# Fitting a minibinder to a CopG family regulator

A glycine, the one amino acid without a side chain, sits among the helical residues that make up much of this binding site. The target is a CopG family transcriptional regulator from Actinomycetota, and the binder is a helical miniprotein of 75 residues. Every structure and binding outcome here comes from computation, not measurement.

Target sequence: MSTSIRISDATSRWLSERASREGTSAQVLLNRLIREGVAQLEHPGIVFRGPIGDRRAALAAGPDVWEIVARLQELDGPVERRIAVLSAQSDLHSRKIELAVAYAREHGSEIGARIGRNRESTETAQRGLGTRMQPAAETYGRHALEGRAEG

Starting binder: SEERRRRTEQALAFILEFVLANRDAIFDDPEGPREFVDFVRRQFGDLLGPAFLRELLATLLEVQAARRRRAARAQ

A model of the two together, with the target as the first chain:
Amino acid sequence: MSTSIRISDATSRWLSERASREGTSAQVLLNRLIREGVAQLEHPGIVFRGPIGDRRAALAAGPDVWEIVARLQELDGPVERRIAVLSAQSDLHSRKIELAVAYAREHGSEIGARIGRNRESTETAQRGLGTRMQPAAETYGRHALEGRAEG
Amino acid sequence: SEERRRRTEQALAFILEFVLANRDAIFDDPEGPREFVDFVRRQFGDLLGPAFLRELLATLLEVQAARRRRAARAQ
């Protein structure tokens, strides 16, 4: 087999331009693209979205994987039954929920960490609502409490 | 310099294209990630420092571990 190396000018320019647009280095972007690119090839129907520092695996036409898993954790019974219940409660077909579950089983630390960060943020916001003496508003702003409102 | 920066970006583009196009060859071999990073070091070690090569290896090993968990679950 040939051992010559081909370097694509188009890909090189694309990497440089994308890294500049995102405000990061091409080296940092490369490692992310390897992780996300392989994951998408391995899990058809899963995409990645969100800004740098908050990248999320998601159903291409649906919610984030961590949201689906968190909802399944609130239900009881075998996983197959919980998927059916969630599907009946939403516009999400059970096959799409299964895609998210398959991803989470193989990337459990990633999904678990995101669920944990979300729980911590919710608990912090609830404590902050109990005290008005803390002027620490520069992180999220005063109107950013709308994430997962029901009712 | 500009020339060194340009050559570095081309090396990164090669790594990306190669990994995605040859992912099975790299990740199905237990030694594939280390062998690929050794190849990158030989080809681009004057452009890509040891810290980057360590992070690239860590990334490839993380990807390999996820693929192995998938294969084990399919059994």

Each round mutates the working design, meaning the best binder so far, and compares the result with it.

## Along the target's stretch from Gln27 to Leu41

The opening round makes p.Leu48Phe in a binder loop, where the leucine only grazes target Gln27. How does predicted binding shift, if at all? It shifts downward, so the leucine stays. The phenylalanine finds no lasting contact, while binder Leu12 loses Gln27 and binder Thr59 loses its hydrogen bond to target Asn31. The ring may disturb how the helices sit.

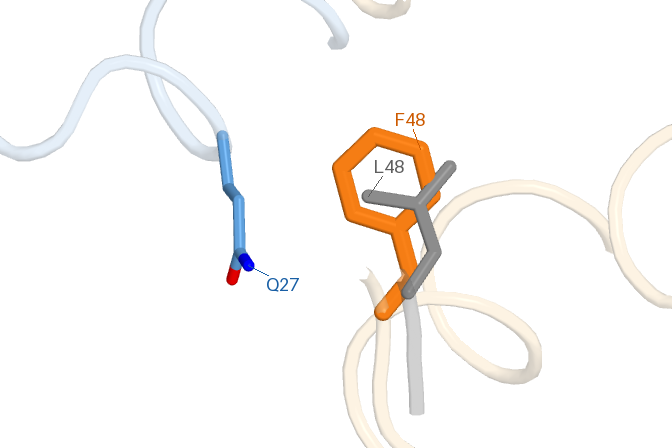
The p.Leu48Phe mutation beside target Gln27, with the old side chain gray, the new one orange and target residues blue. Dashes in these pictures mark polar contacts in a single prediction; the text follows the consensus of the predictions, so the two can differ.

Next come p.Arg23Val in the binder's first helix and p.Ala58Arg in its third. Arg23 rests against target Leu41, and Ala58 has no steady partner. Is the pair expected to increase affinity? Yes, an increase is expected, and both mutations enter the working design. Val23 packs on target Val38, while Arg58 makes no steady contact. A small nonpolar group plausibly suits this greasy patch, though neither mutation is tested alone.

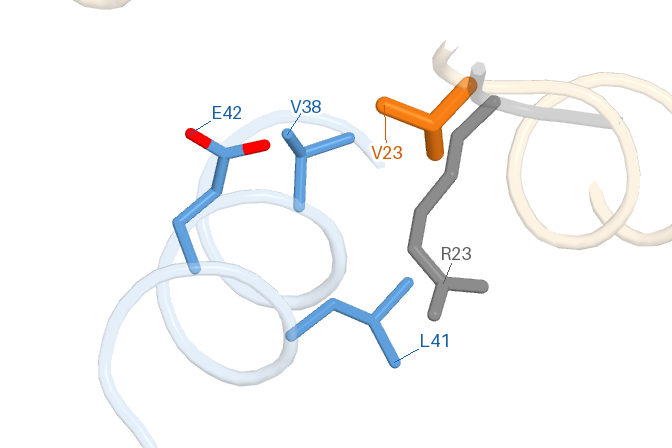
The p.Arg23Val mutation with target Val38, Leu41 and Glu42.

In the third helix, binder Thr59 hydrogen-bonds to target Asn31 and packs against it, Ile34 and Arg35. Does p.Thr59Trp give a binder at least as good as the working design? No, it is predicted to fall far short. No reliable bound structure emerges, so there are no new contacts to inspect. Tryptophan is probably too bulky for a space that threonine fits closely.

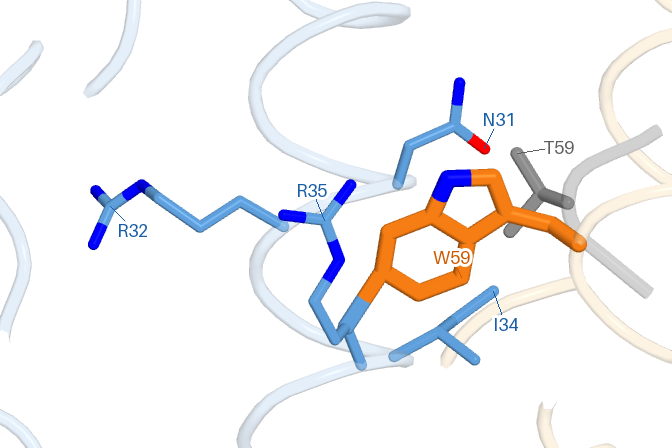
The p.Thr59Trp mutation with target Asn31, Arg32, Ile34 and Arg35.

## The face of the binder's first helix

Binder Leu12 lies against target Ala26, Gln27 and Leu30, and binder Glu17 packs on and hydrogen-bonds to target Thr11. Do p.Leu12Ala and p.Glu17Arg together reduce affinity? Yes, predicted affinity drops sharply. Ala12 reaches only Leu30, while Arg17 keeps both kinds of contact with Thr11. Either the reduced packing or the reversed charge could be responsible, and this round cannot separate them.

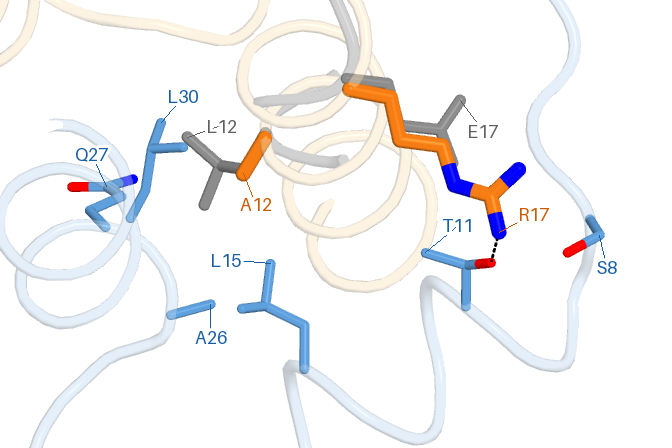
The p.Leu12Ala and p.Glu17Arg mutations with target Thr11, Ala26, Gln27 and Leu30.

Further along, binder Leu20 covers target Gly37. Is p.Leu20Glu neutral for binding? No, it is predicted to be highly detrimental. The glutamate holds no steady contact, and nearby binder Val23 comes away from target Val38. Burying a carboxylate is costly without a polar partner, and this largely nonpolar surface seems to offer it none.

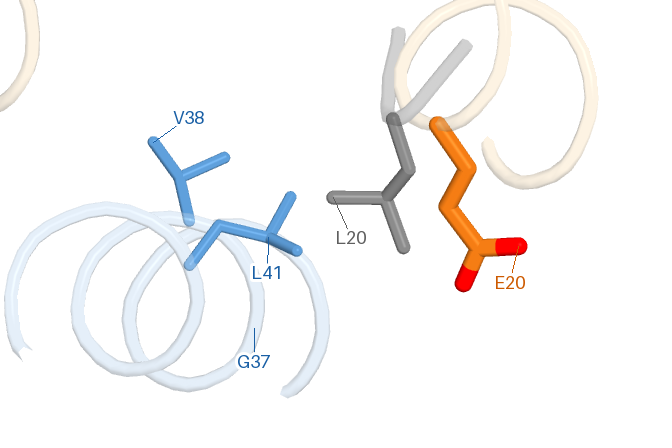
The p.Leu20Glu mutation with target Gly37, Val38 and Leu41.

Now p.Leu12Ala appears alone, shortening the side chain that spans target Ala26, Gln27 and Leu30. Does the modelled binder bind better? No, about the same, and the working design keeps its leucine. Ala12 retains Leu30, and binder Thr8 picks up Gln27, perhaps compensating. This points to p.Glu17Arg, alone or in combination, as the source of the earlier pair's large loss.

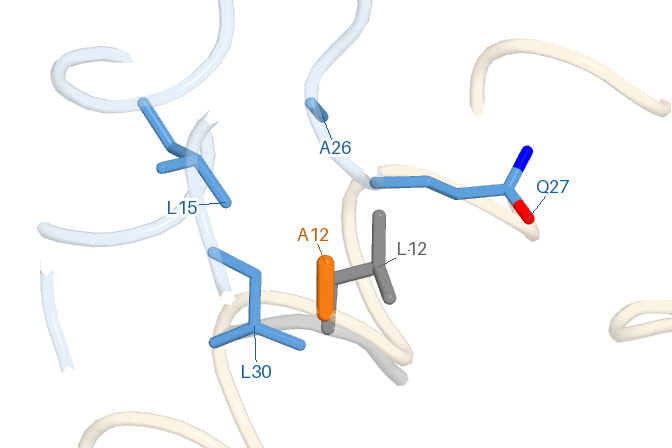
The p.Leu12Ala mutation with target Leu15, Ala26, Gln27 and Leu30.

One helical turn on, binder Leu16 nestles against target Leu30 and Leu33. Which way, if any, does p.Leu16Ser move predicted binding? It moves steeply downward, and the complex can no longer be modelled with confidence. Serine is short and polar, so it would likely leave a gap between leucines that otherwise shield one another from water.

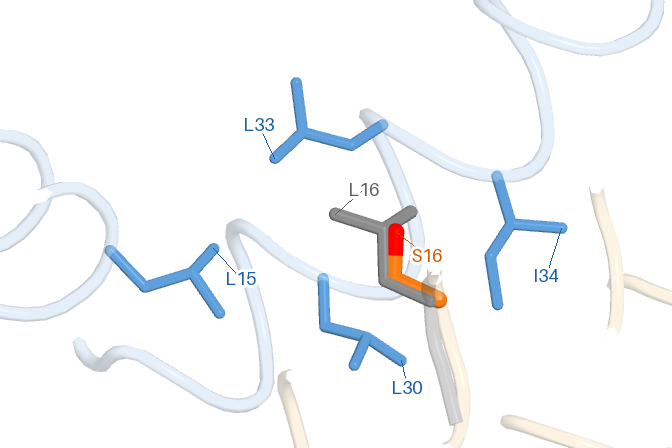
The p.Leu16Ser mutation with target Leu15, Leu30, Leu33 and Ile34.

Binder Gln10 leans on Ile7 in a target loop. Should we expect p.Gln10Glu to raise affinity? No, little change is expected, and the glutamine stays. Glu10 packs on Ile7 just as its predecessor does. The two side chains have nearly the same shape, which suggests that shape matters more than charge in this contact.

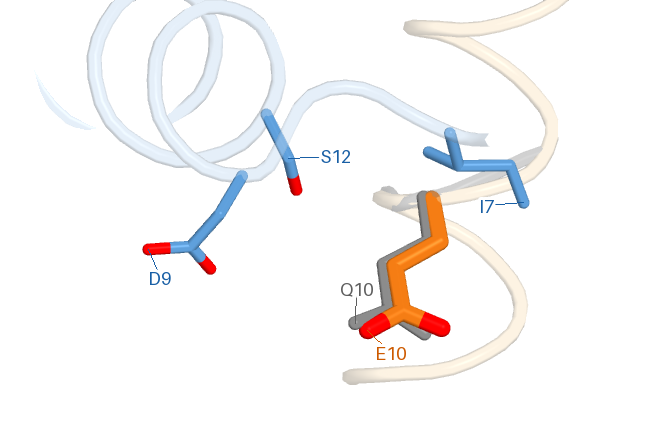
The p.Gln10Glu mutation with target Ile7, Asp9 and Ser12.

The next round pairs p.Glu17Val, which replaces the hydrogen-bonding partner of target Thr11, with p.Val19Phe, whose valine touches target Ile34. Does this variant hold its own against the working design? No, the prediction puts it far below. Val17 trades Thr11 for target Ile7. Phe19 reaches target Ile34 and Val38, but binder Leu20 and Val23 lose their hold on Gly37 and Val38. The missing hydrogen bond, crowding by the ring, or both may be at fault.

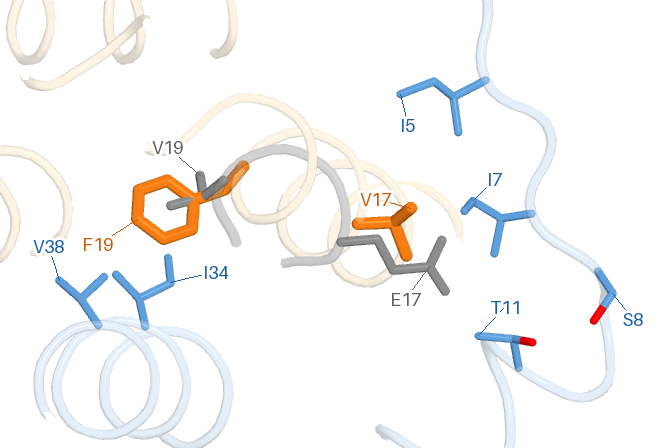
The p.Glu17Val and p.Val19Phe mutations with target Ile7, Thr11, Ile34 and Val38.

## The flanks of the interface

Binder Phe14 packs on target Ile5 and Ile7, while binder Arg70, late in the third helix, forms salt bridges with target Glu42 and Glu106. Do p.Phe14Leu and p.Arg70Glu weaken binding? Yes, computed affinity falls a long way. Leu14 keeps only Ile7, and Glu70 brings a negative charge close to both glutamates. Repulsion in place of attraction is a likely cause, although the lost ring may contribute.

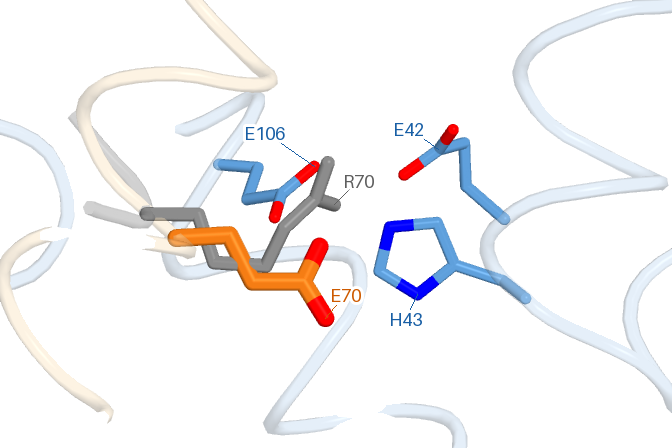
The p.Arg70Glu mutation with target Glu42, His43 and Glu106.

Binder Glu9 touches target Ser16 and hydrogen-bonds to it. Is p.Glu9Ser neutral when joined by p.Leu16Val, at the leucine facing target Leu30 and Leu33? No, the pair is predicted to be very damaging. Ser9 preserves the hydrogen bond but not the packing, and Val16 reaches Leu30 but not Leu33. Both side chains are shorter, so a looser fit at either could explain the loss.

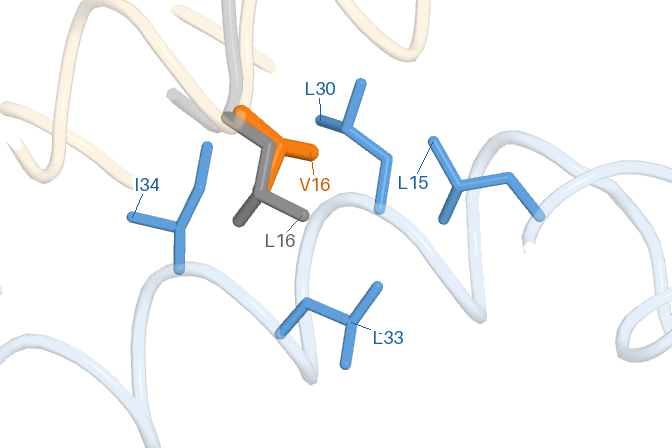
The p.Leu16Val mutation with target Leu15, Leu30, Leu33 and Ile34.

Another round combines p.Glu9Lys, again opposite target Ser16, with p.Phe52Leu, where a third-helix ring lies on target Gln27 and Leu30. Is binding predicted to be better? No, worse. Lys9 touches Ser16 without a hydrogen bond, and Leu52 keeps only Gln27. Uncovering part of the hydrophobic Leu30 may be costly, but its effect cannot be separated from that of the charge reversal.

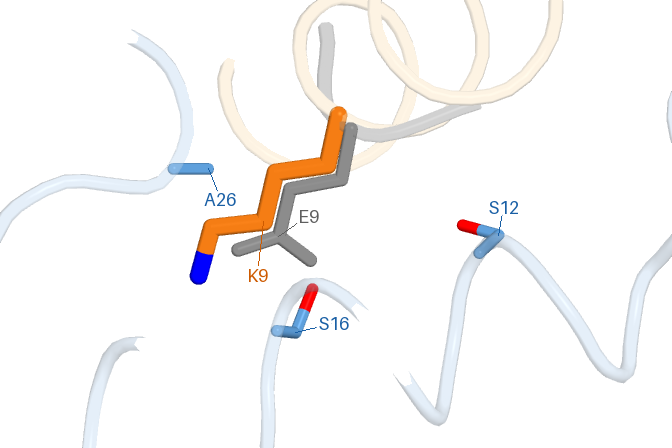
The p.Glu9Lys mutation with target Ser12, Ser16 and Ala26.

## Around the target's Leu30

With p.Leu12Gly, the side chain resting on target Ala26, Gln27 and Leu30 disappears altogether. What happens to predicted binding? It declines. Gly12 barely brushes target Leu15 and Leu30, and binder Val19 loses target Ile34. Since alanine is tolerated here, the position may need only a methyl group, either to meet Leu30 or to steady a helix that glycine makes more flexible.

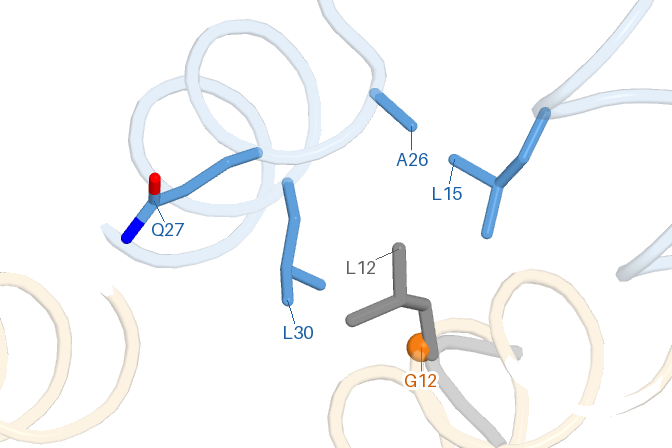
The p.Leu12Gly mutation with target Leu15, Ala26, Gln27 and Leu30.

Then p.Leu16Arg alters the contact with target Leu30 and Leu33, while p.Ala66Val enlarges a third-helix residue that skims target Glu106 and His107. Is an increase in affinity expected? No, a large decrease is, and the model settles on no trustworthy binding arrangement. Forcing a charge in among leucines is the likelier problem, though the valine is not tested separately.

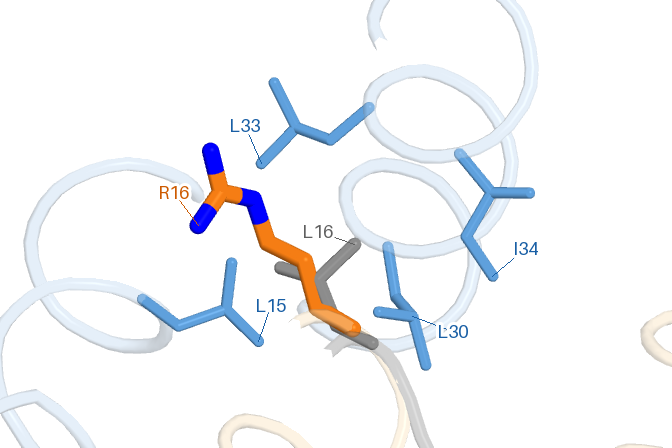
The p.Leu16Arg mutation with target Leu15, Leu30, Leu33 and Ile34.

Binder Leu16 and Phe52 both cover target Leu30, with Leu33 and Gln27 as their other respective partners. Does a variant carrying p.Leu16Met and p.Phe52Asn at least match the working design? No, it is predicted to fall short. Met16 keeps both target leucines, whereas Asn52 touches only Gln27. As with leucine at position 52, the Leu30 contact vanishes, which casts suspicion on losing the ring without clearing methionine.

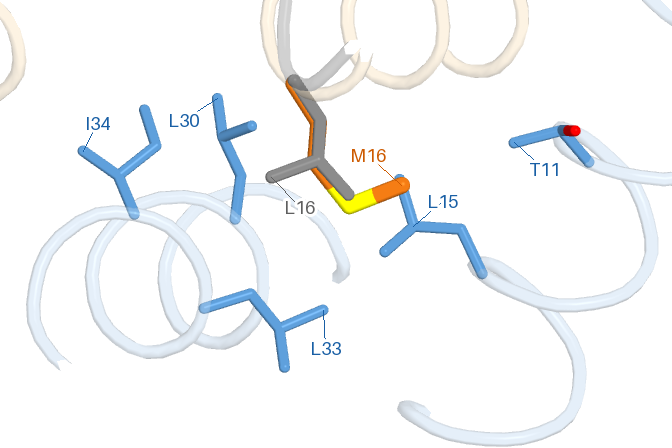
The p.Leu16Met mutation with target Leu15, Leu30, Leu33 and Ile34.

Now p.Leu16Val is made by itself, changing the partner of target Leu30 and Leu33. Does it reduce affinity? Yes, the predicted decrease is large, with no dependable structure for the complex. This mutation could therefore account for the earlier loss alongside p.Glu9Ser. Being nonpolar is apparently not enough: valine is shorter than leucine and less comfortable in a helix.

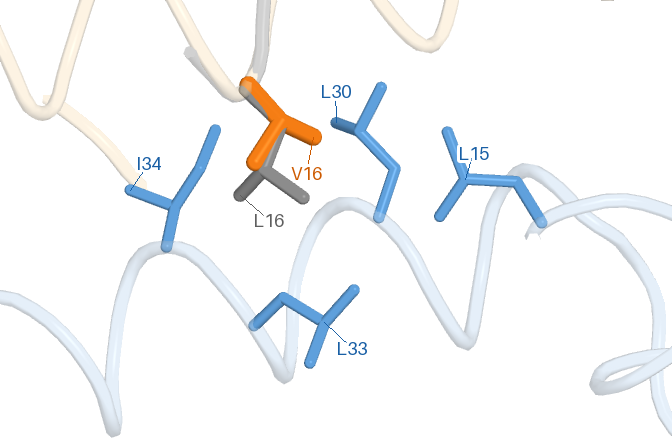
The p.Leu16Val mutation with target Leu15, Leu30, Leu33 and Ile34.

## Opposite the target's Gly37 and Ser16

Return to binder Leu20, which sits over target Gly37. Is p.Leu20Tyr a neutral change? No, it is predicted to be beneficial, and it joins the working design. Tyr20 packs on target Gly37 and Leu33 and hydrogen-bonds to the Leu33 backbone. The glycine probably leaves room for a flat ring, and tyrosine can supply a polar tip without the charge that glutamate brings.

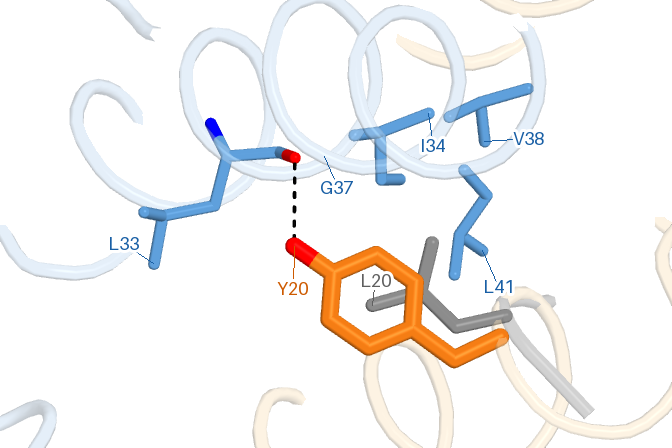
The p.Leu20Tyr mutation with target Leu33, Ile34, Gly37, Val38 and Leu41.

Binder Glu9 still packs on and hydrogen-bonds to target Ser16, and binder Val63, in the third helix, touches target Val38. Is binding better with p.Glu9Leu and p.Val63Ile? Yes, it is predicted to be better, and both are kept. Leu9 packs on Ser16, whose hydrogen bond now comes from binder Arg5. Ile63 reaches target Ile34 as well as Val38. Extra nonpolar packing may explain the gain, but neither mutation can claim it alone.

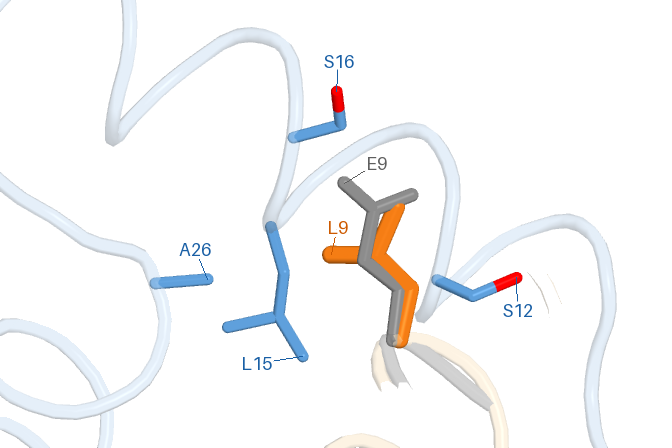
The p.Glu9Leu mutation with target Ser12, Leu15, Ser16 and Ala26.

## The complex as a whole

The best design overall carries p.Glu9Leu, p.Leu20Tyr, p.Arg23Val, p.Ala58Arg and p.Val63Ile. It is predicted to bind far better than the starting design, with a confidently modelled interface.

Final binder: SEERRRRTLQALAFILEFVYANVDAIFDDPEGPREFVDFVRRQFGDLLGPAFLRELLRTLLEIQAARRRRAARAQ

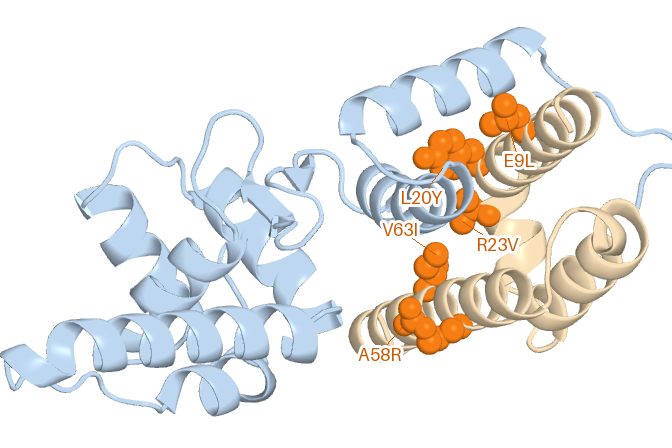
The whole final complex, with the target pale blue, the binder pale orange and side chains that differ from the start as orange spheres.

## What the target asks of a binder

The predictions favor a closely fitted nonpolar surface over target Leu30, Leu33, Ile34, Gly37 and Val38. On the binder, the clearest preferences are leucine at position 16, tyrosine at 20 and threonine over bulky tryptophan at 59. Position 12 accepts leucine or alanine, and position 10 glutamine or glutamate.

Evidence from paired mutations is less certain. It favors nonpolar Leu9, Val23 and Ile63, a compact Val19, and the rings of Phe14 and Phe52. It also supports keeping binder Glu17 beside target Thr11, and binder Arg70 between target Glu42 and Glu106.

The predictions argue against serine or valine at binder position 16, glutamate at 20, glycine at 12 and phenylalanine at 48. They also suggest avoiding arginine at 16 or 17, and any negative charge aimed at the target's Glu42 and Glu106.